The target is the Tol-pal system-associated acyl-CoA thioesterase from Pseudomonadota.

Target sequence: MSGAEARSQAFAIELRVYYEDTDAAGVVYYANYLRFMERARNEWLRARVGGPHELASKAHVLFAVRSVDVRFQAPARLDDVLRVTADPISIRGASLAFRQGCWRGTECVCAGEVGVVCVDARTFAPRRLPRELMQVLAEASAP

Starting nanobody, numbered sequentially along the chain: EVQLVESGGGLVQAGGSLRLSCVASGIGANTDDMAWYRQPPGNERDWVATILVIKIYYADSVKGRFTVSRDNAKNTLYLQMNSLEPEDTATYYCWDIHDEIWGQGTLVTVSS

Folding the sequences together gives this model.
């Protein structure tokens, strides 16, 4: 059980909440946190192996979400700035799991785990990550 | 270790239906992230379906005719095959995405 403290060790992106992200009460509609988390995962990949278009066109892979297990702990509102983290916690064959969170300052707004599977970009048949990508991704983790 | 056992294969006439089962057993076994493949006689294995917890994908050749379902209480994955054609003749395998384990396969023969 890695107690990796989210702020100093996890990859993150920052984003601002806009009107389009909120419901009529001015709080982020819960499904949009999943979109924020997806952006963080894509930027995590981009920083290490390439963005989603490049992965699909050159490596012929994409990542399909298989599971989402998150808890919503506080509302985020218009103009809040959120730090959205993505921390890979397991990599096996065709599957990856990320621990992710959305933070307003030191306050956790939501957090949990997202599981993804690497599939062929054209067919969606399961695919192992290419060896080159596995090596880069495996190097990111030291307990 | 996880083991996968397919069953339910047999001889069926074109236009008929058949239901295959894949039972997962062993420590840590589940049917959360699986795939069905088939191997026609004398050919390589072809992908049939990918089964994730929240979504199922089908090969174009089987869409609308084949349906995957599961019974989590029995750790069993099912493949319902309708409107079978002679081209569906193959040994059908289930495959565990996480542990990369194959079952032994079950033969389906569709007569014209």
């Amino acid at each position: 059980m890695s107690g990796a403290e989210a702020r100093s060790q996890a990859f993150a992106i920052e984003l601002r909440v806009y009107y389009e992200d909120t419901d009529a009460a001015g709080v982020v509609y819960y499904a949009n946190y999943l979109r924020f988390m997806e952006r963080a995962r894509n930027e995590w990949l981009r920083a290490r192996v390439g963005g989603p278009h490049e992965l699909a066109s050159k490596a012929h892979v994409l990542f399909a979400v298989r599971s989402v297990d998150v808890r919503f702990q506080a509302p985020a509102r218009l103009d809040d700035v959120l730090r959205v983290t993505a921390d890979p916690i397991s990599i096996r064959g065709a599957s990856l799991a990320f621990r992710q969170g959305c933070w307003r300052g030191t306050e956790c707004v939501c957090a949990g785990e997202v599981g993804v599977v690497c599939v062929d970009a054209r067919t969606f048949a399961p695919r192992r990550l290419p060896r080159e990508l596995m090596q880069v991704l495996a190097e990111a983790s030291a307990p | 270790e996880v083991q996968l056992v397919e069953s339910g294969g047999g001889l069926v006439q074109a236009g008929g239906s058949l239901r295959l089962s894949c039972v997962a057993s062993g420590i840590g076994a589940n049917t959360d992230d699986m795939a069905w493949y088939r191997q026609p006689p004398g050919n390589e294995r072809d992908w049939v379906a990918t089964i994730l917890v929240i979504k199922i994908y089908y090969a174009d050749s089987v869409k609308g005719r084949f349906t995957v379902s599961r019974d989590n209480a029995k750790n069993t994955l099912y493949l319902q095959m309708n409107s079978l054609e002679p081209e569906d003749t193959a040994t059908y395998y289930c495959w565990d995405i996480h542990d990369e384990i194959w079952g032994q396969g079950t033969l389906v023969t569709v007569s014209s």

All structures and binding outcomes described here come from computation, and none has been measured.

## Positions 57 and 98

With arginine in place of Tyr57 and tyrosine in place of His98, the nanobody is a far poorer predicted binder than the starting design, which remains the template. Originally, Tyr57 in CDR2 rests against target Phe124, and His98 in CDR3 hydrogen-bonds to target Ser95. Disturbing either could be costly, but the mutant cannot be placed reliably on the target.

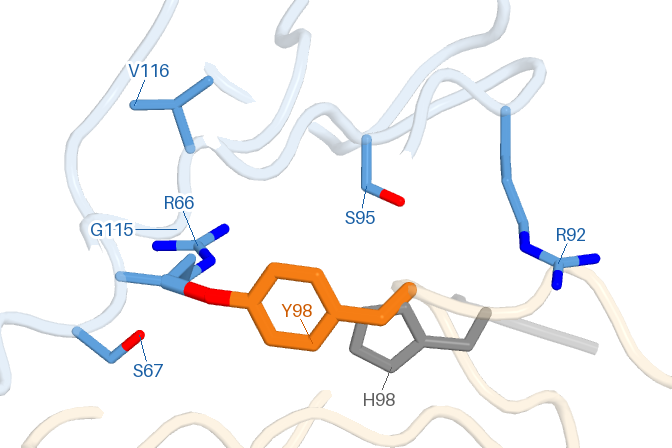
Tyrosine in place of His98 near target Arg66, Arg92 and Ser95, with the old side chain gray, the new orange and the target blue. Throughout, dashed lines are the polar contacts of just the one model drawn; the description keeps to bonds found in a majority of the models.

## Positions 54 and 100

Leucine in place of Ile54 and alanine in place of Glu100 give a mutant that comes out behind in the prediction. The template's Ile54 touches target Val65 and Arg66, while Glu100 forms a salt bridge with target Arg128. Alanine cannot keep that charge pair, which may contribute, although the new binding mode is uncertain.

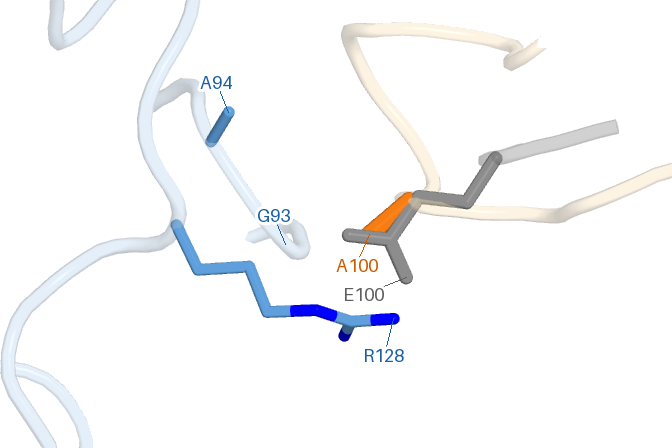
Alanine in place of Glu100, with target Gly93, Ala94 and Arg128.

## Positions 33 and 52

A mutant carrying serine in place of Asp33 and valine in place of Leu52 is a better predicted binder and becomes the template. In CDR1, Ser33 exchanges the aspartate's salt bridge to target Arg66 for a hydrogen bond and also touches target Val117. In CDR2, Val52 keeps the leucine's contacts with target Arg66 and Val117 and adds Ala64.

The smaller side chains may let the loops settle closer to the target's strands, though neither can be credited alone. Elsewhere, binder Ile54 loses its contacts, and Glu100 trades its salt bridge for a hydrogen bond to the backbone of target Gly93.

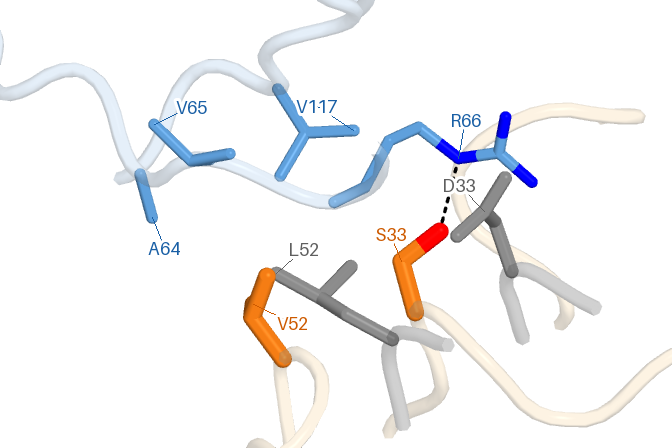
Serine in place of Asp33 and valine in place of Leu52, with target Ala64, Arg66 and Val117.

## Positions 35 and 57

With methionine in place of Ala35 and tryptophan in place of Tyr57, the nanobody is expected to be a much weaker binder than the new template. Ala35 lies against target Pro126, and Tyr57 against target Phe124 in the same loop. Both mutations add bulk, but without a dependable model of the complex, crowding cannot be assigned to either.

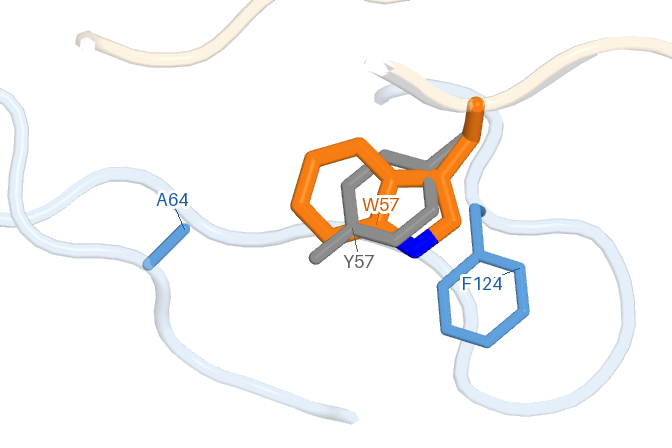
Tryptophan in place of Tyr57, overlaid on the template's pose near target Ala64 and Phe124.

## Position 35

Isoleucine in place of Ala35, on its own, comes out far behind in the prediction. No convincing complex emerges. Alanine meets target Pro126 with just a methyl group, and a larger, branched side chain probably does not fit there. The methionine of the preceding mutant may have had a similar difficulty.

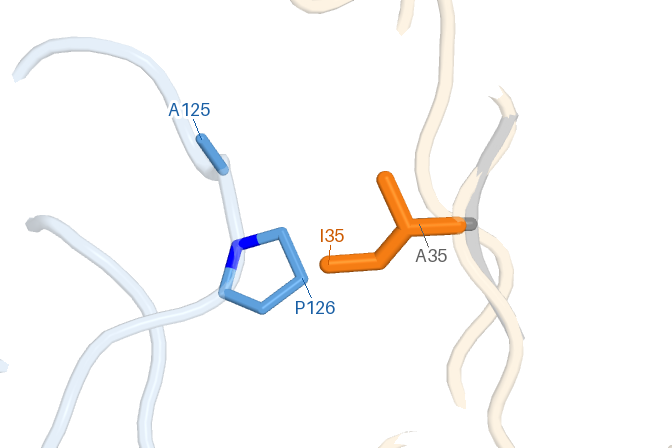
Isoleucine in place of Ala35, overlaid on the template's pose beside target Ala125 and Pro126.

## Position 52

Serine in place of Val52 makes a poorer predicted binder. The modelled nanobody adopts a different pose, with Ser52 against target Glu132 instead of Ala64, Arg66 and Val117. This suggests that nonpolar packing at position 52 helps fix the orientation, a role for which a small hydroxyl side chain is ill suited.

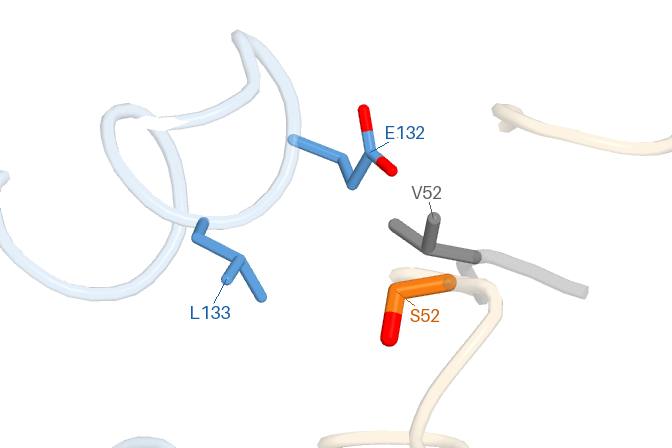
Serine in place of Val52 near target Glu132 and Leu133, with the template overlaid on the mutant's pose.

## Positions 33 and 57

Threonine in place of Ser33, together with aspartate in place of Tyr57, leaves the mutant far behind in the prediction, and its contacts are unresolved. Threonine adds a methyl group where serine fits against target Arg66 and Val117. Aspartate, perhaps the more disruptive change, offers target Phe124 a charge where there was an aromatic ring.

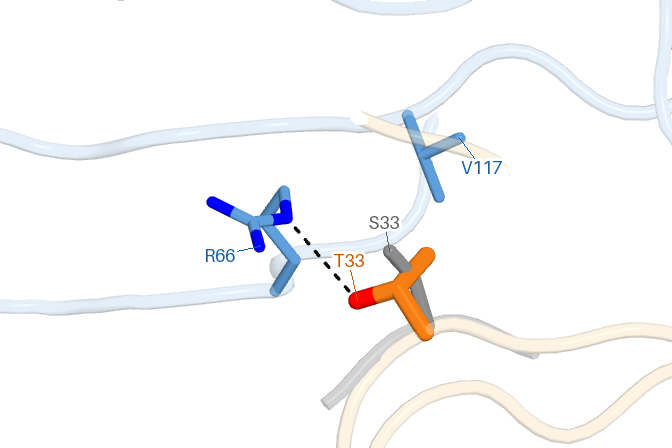
Threonine in place of Ser33, with target Arg66 and Val117.

## Positions 35 and 50

Serine in place of both Ala35 and Thr50 yields a far poorer predicted binder, with no reliable placement. The template's Thr50 hydrogen-bonds to the backbone of target Phe124. Serine retains the hydroxyl but lacks the methyl that may orient it, while Ser35 brings polarity to a nonpolar contact with target Pro126. Either could be responsible.

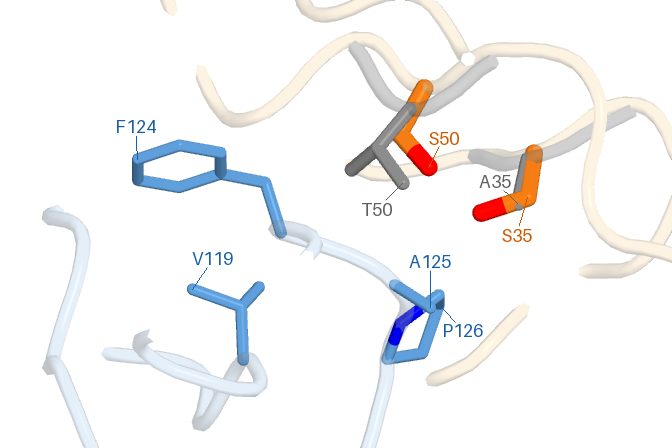
Serine in place of Ala35 and Thr50, overlaid on the template's pose near target Phe124 and Pro126.

## Positions 50 and 100

The mutant with valine in place of Thr50 and glutamine in place of Glu100 is expected to be a much weaker binder. Valine resembles threonine in shape, but its side chain cannot hydrogen-bond to target Phe124. Glutamine removes the charge from a residue bonded to the target backbone at Gly93 and Ala94. The lost hydroxyl is a plausible cause, though the complex is too uncertain to confirm it.

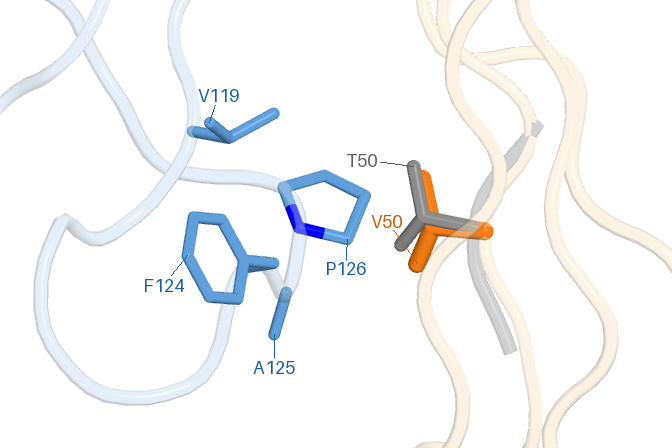
Valine in place of Thr50, overlaid on the template's pose near target Val119, Phe124 and Pro126.

## Position 97

Leucine in place of Ile97 comes out behind in the prediction. Both isomers touch target Val117 and Pro126, and binder Glu100 even regains its salt bridge to target Arg128. The contacts therefore do not explain the result, although isoleucine's branching may suit this nonpolar patch better.

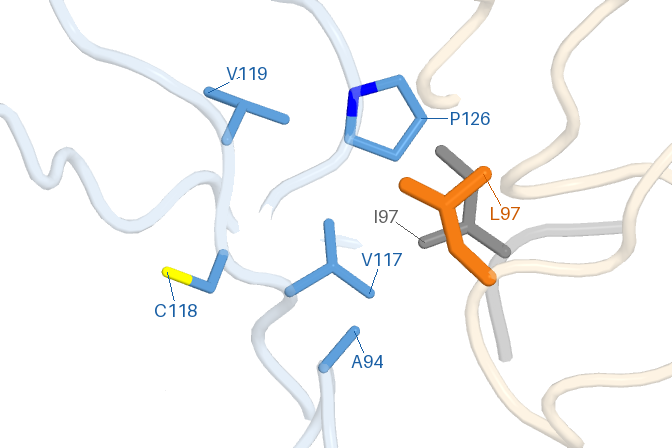
Leucine in place of Ile97, with target Ala94, Val117 and Pro126.

## Positions 35 and 99

Phenylalanine in place of Ala35 and lysine in place of Asp99 produce a far poorer predicted binder, without a trustworthy pose. The ring probably needs more room than alanine occupies beside target Pro126. Lysine, meanwhile, reverses the charge of a residue salt-bridged to target Arg92, potentially turning attraction into repulsion.

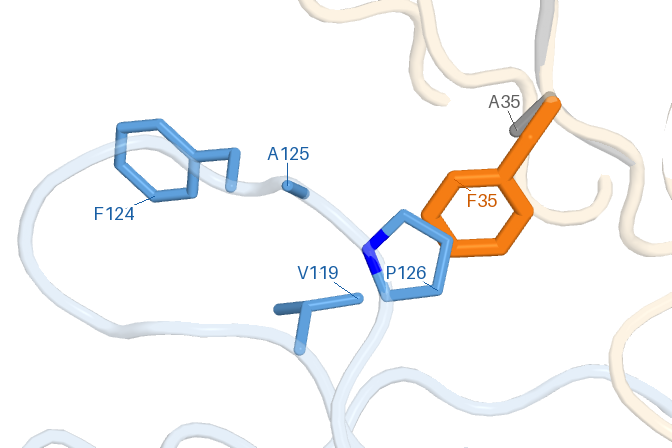
Phenylalanine in place of Ala35, overlaid on the template's pose near target Val119, Phe124 and Pro126.

## Positions 33 and 57 again

With glycine in place of Ser33 and methionine in place of Tyr57, the mutant falls far behind in the prediction. Its binding geometry is unclear. Glycine lacks the hydroxyl that serine offers target Arg66, and methionine, though hydrophobic, presents no flat ring to target Phe124. Both losses may matter.

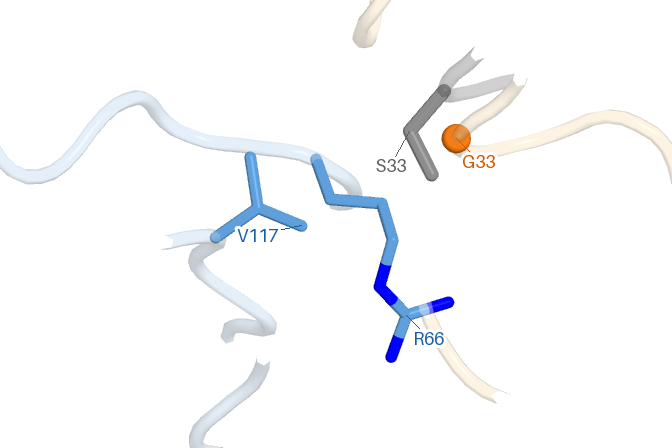
Glycine in place of Ser33, with target Arg66 and Val117.

## Positions 33 and 98

Aspartate in place of both Ser33 and His98 is expected to give a much weaker binder, and no credible complex is obtained. Both template residues touch target Arg66, and His98 also hydrogen-bonds to target Ser95. Acids might seem natural partners for arginine, but the cost of partly burying them together may outweigh the attraction.

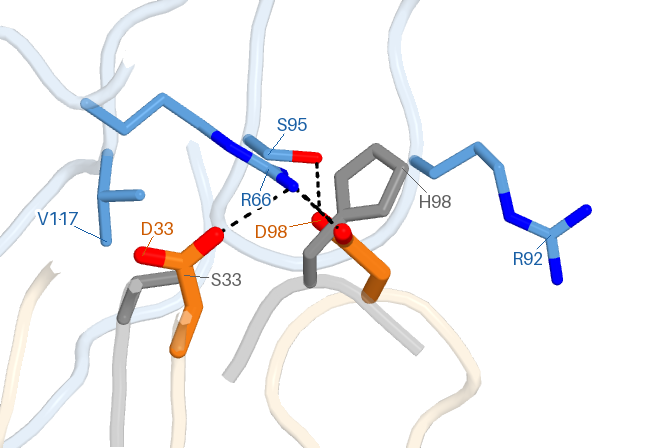
Aspartate in place of Ser33 and His98, with target Arg66, Arg92, Ser95 and Val117.

## Position 53

Arginine in place of Val53 comes out ahead in the prediction and is carried into the template. Like valine, it lies against target Arg66, presumably tolerating the like charge because its long side chain can pack while the tip points away. Binder Asp32 also gains a salt bridge to that arginine, so the benefit may be partly indirect.

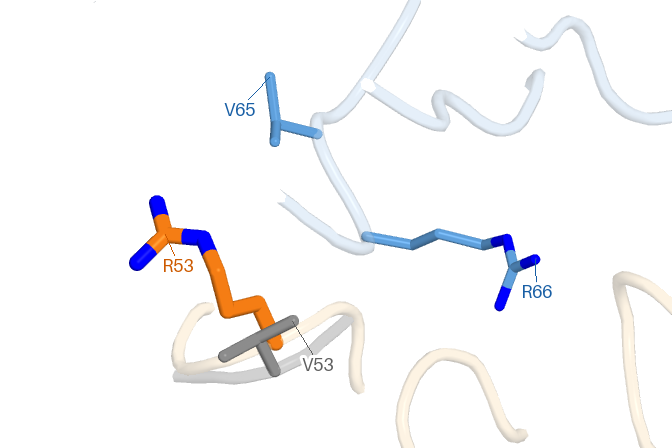
Arginine in place of Val53, with target Val65 and Arg66.

## Position 57

Tryptophan in place of Tyr57, now alone, makes a better predicted binder, which becomes the template. The partner is still target Phe124, and the larger ring probably covers it more fully. The earlier setback with this mutation thus more likely arose from the accompanying methionine at position 35.

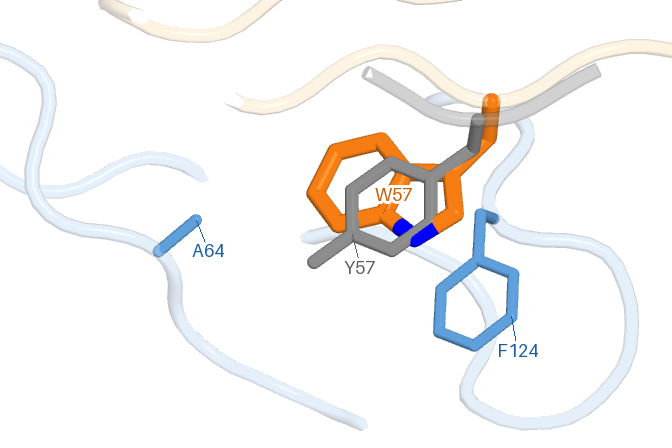
Tryptophan in place of Tyr57, with target Ala64 and Phe124.

## Position 100

With aspartate in place of Glu100, the nanobody is expected to be a weaker binder, and glutamate is retained. Glu100 hydrogen-bonds to the backbone of target Gly93, whereas Asp100 makes no lasting contact, suggesting that the shorter acid cannot reach. Binder His98 also loses contact with target Arg92, although binder Trp95 gains contact with target Pro126.

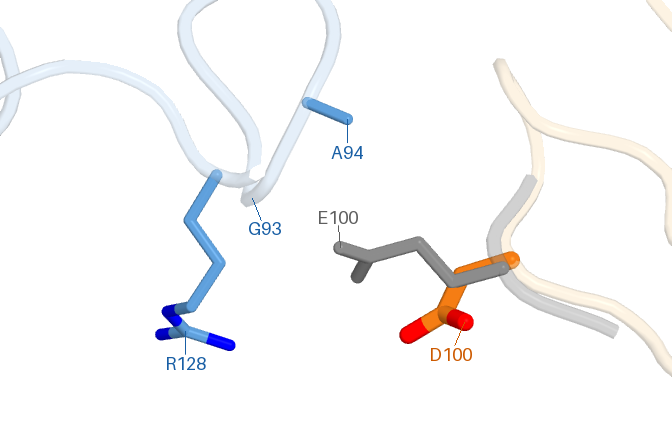
Aspartate in place of Glu100, with target Gly93, Ala94 and Arg128.

## The resulting design

The best design has serine in place of Asp33, valine in place of Leu52, arginine in place of Val53 and tryptophan in place of Tyr57. It is a far better predicted binder than the starting nanobody, and its interface is modelled with confidence.

Final sequence: EVQLVESGGGLVQAGGSLRLSCVASGIGANTDSMAWYRQPPGNERDWVATIVRIKIWYADSVKGRFTVSRDNAKNTLYLQMNSLEPEDTATYYCWDIHDEIWGQGTLVTVSS

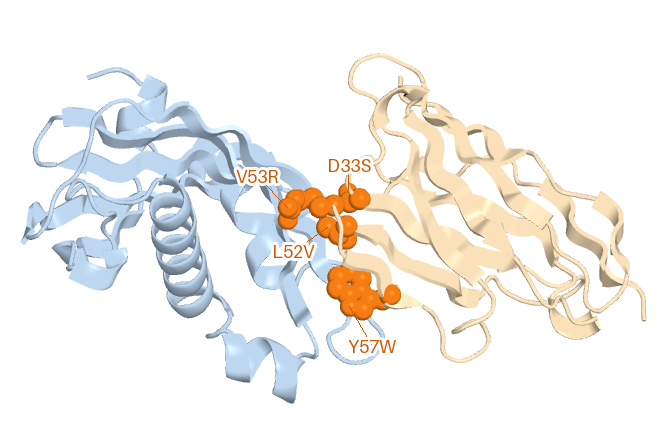
The final complex, with the target pale blue, the binder pale orange and the mutated side chains as orange spheres.

The predictions favor a binder that surrounds target Arg66 with polar partners (Asn30, Asp32 and Ser33) and packing side chains (Val52, Arg53 and His98). Against the target loop from Thr123 to Pro126, they favor a large aromatic residue at 57, alanine at 35 and the hydrogen-bonding Thr50, alongside framework Trp47. In CDR3, Ile97 spans target Val117 and Pro126, His98 bonds to target Ser95, and Glu100 reaches the backbone of target Gly93.

Single mutations argue against branched bulk at 35, a small polar residue at 52, leucine at 97 and a shorter acid at 100. Less certainly, since the evidence comes from paired mutations, the predictions also disfavor removing the ring at 57 or replacing Ser33, Thr50 or His98.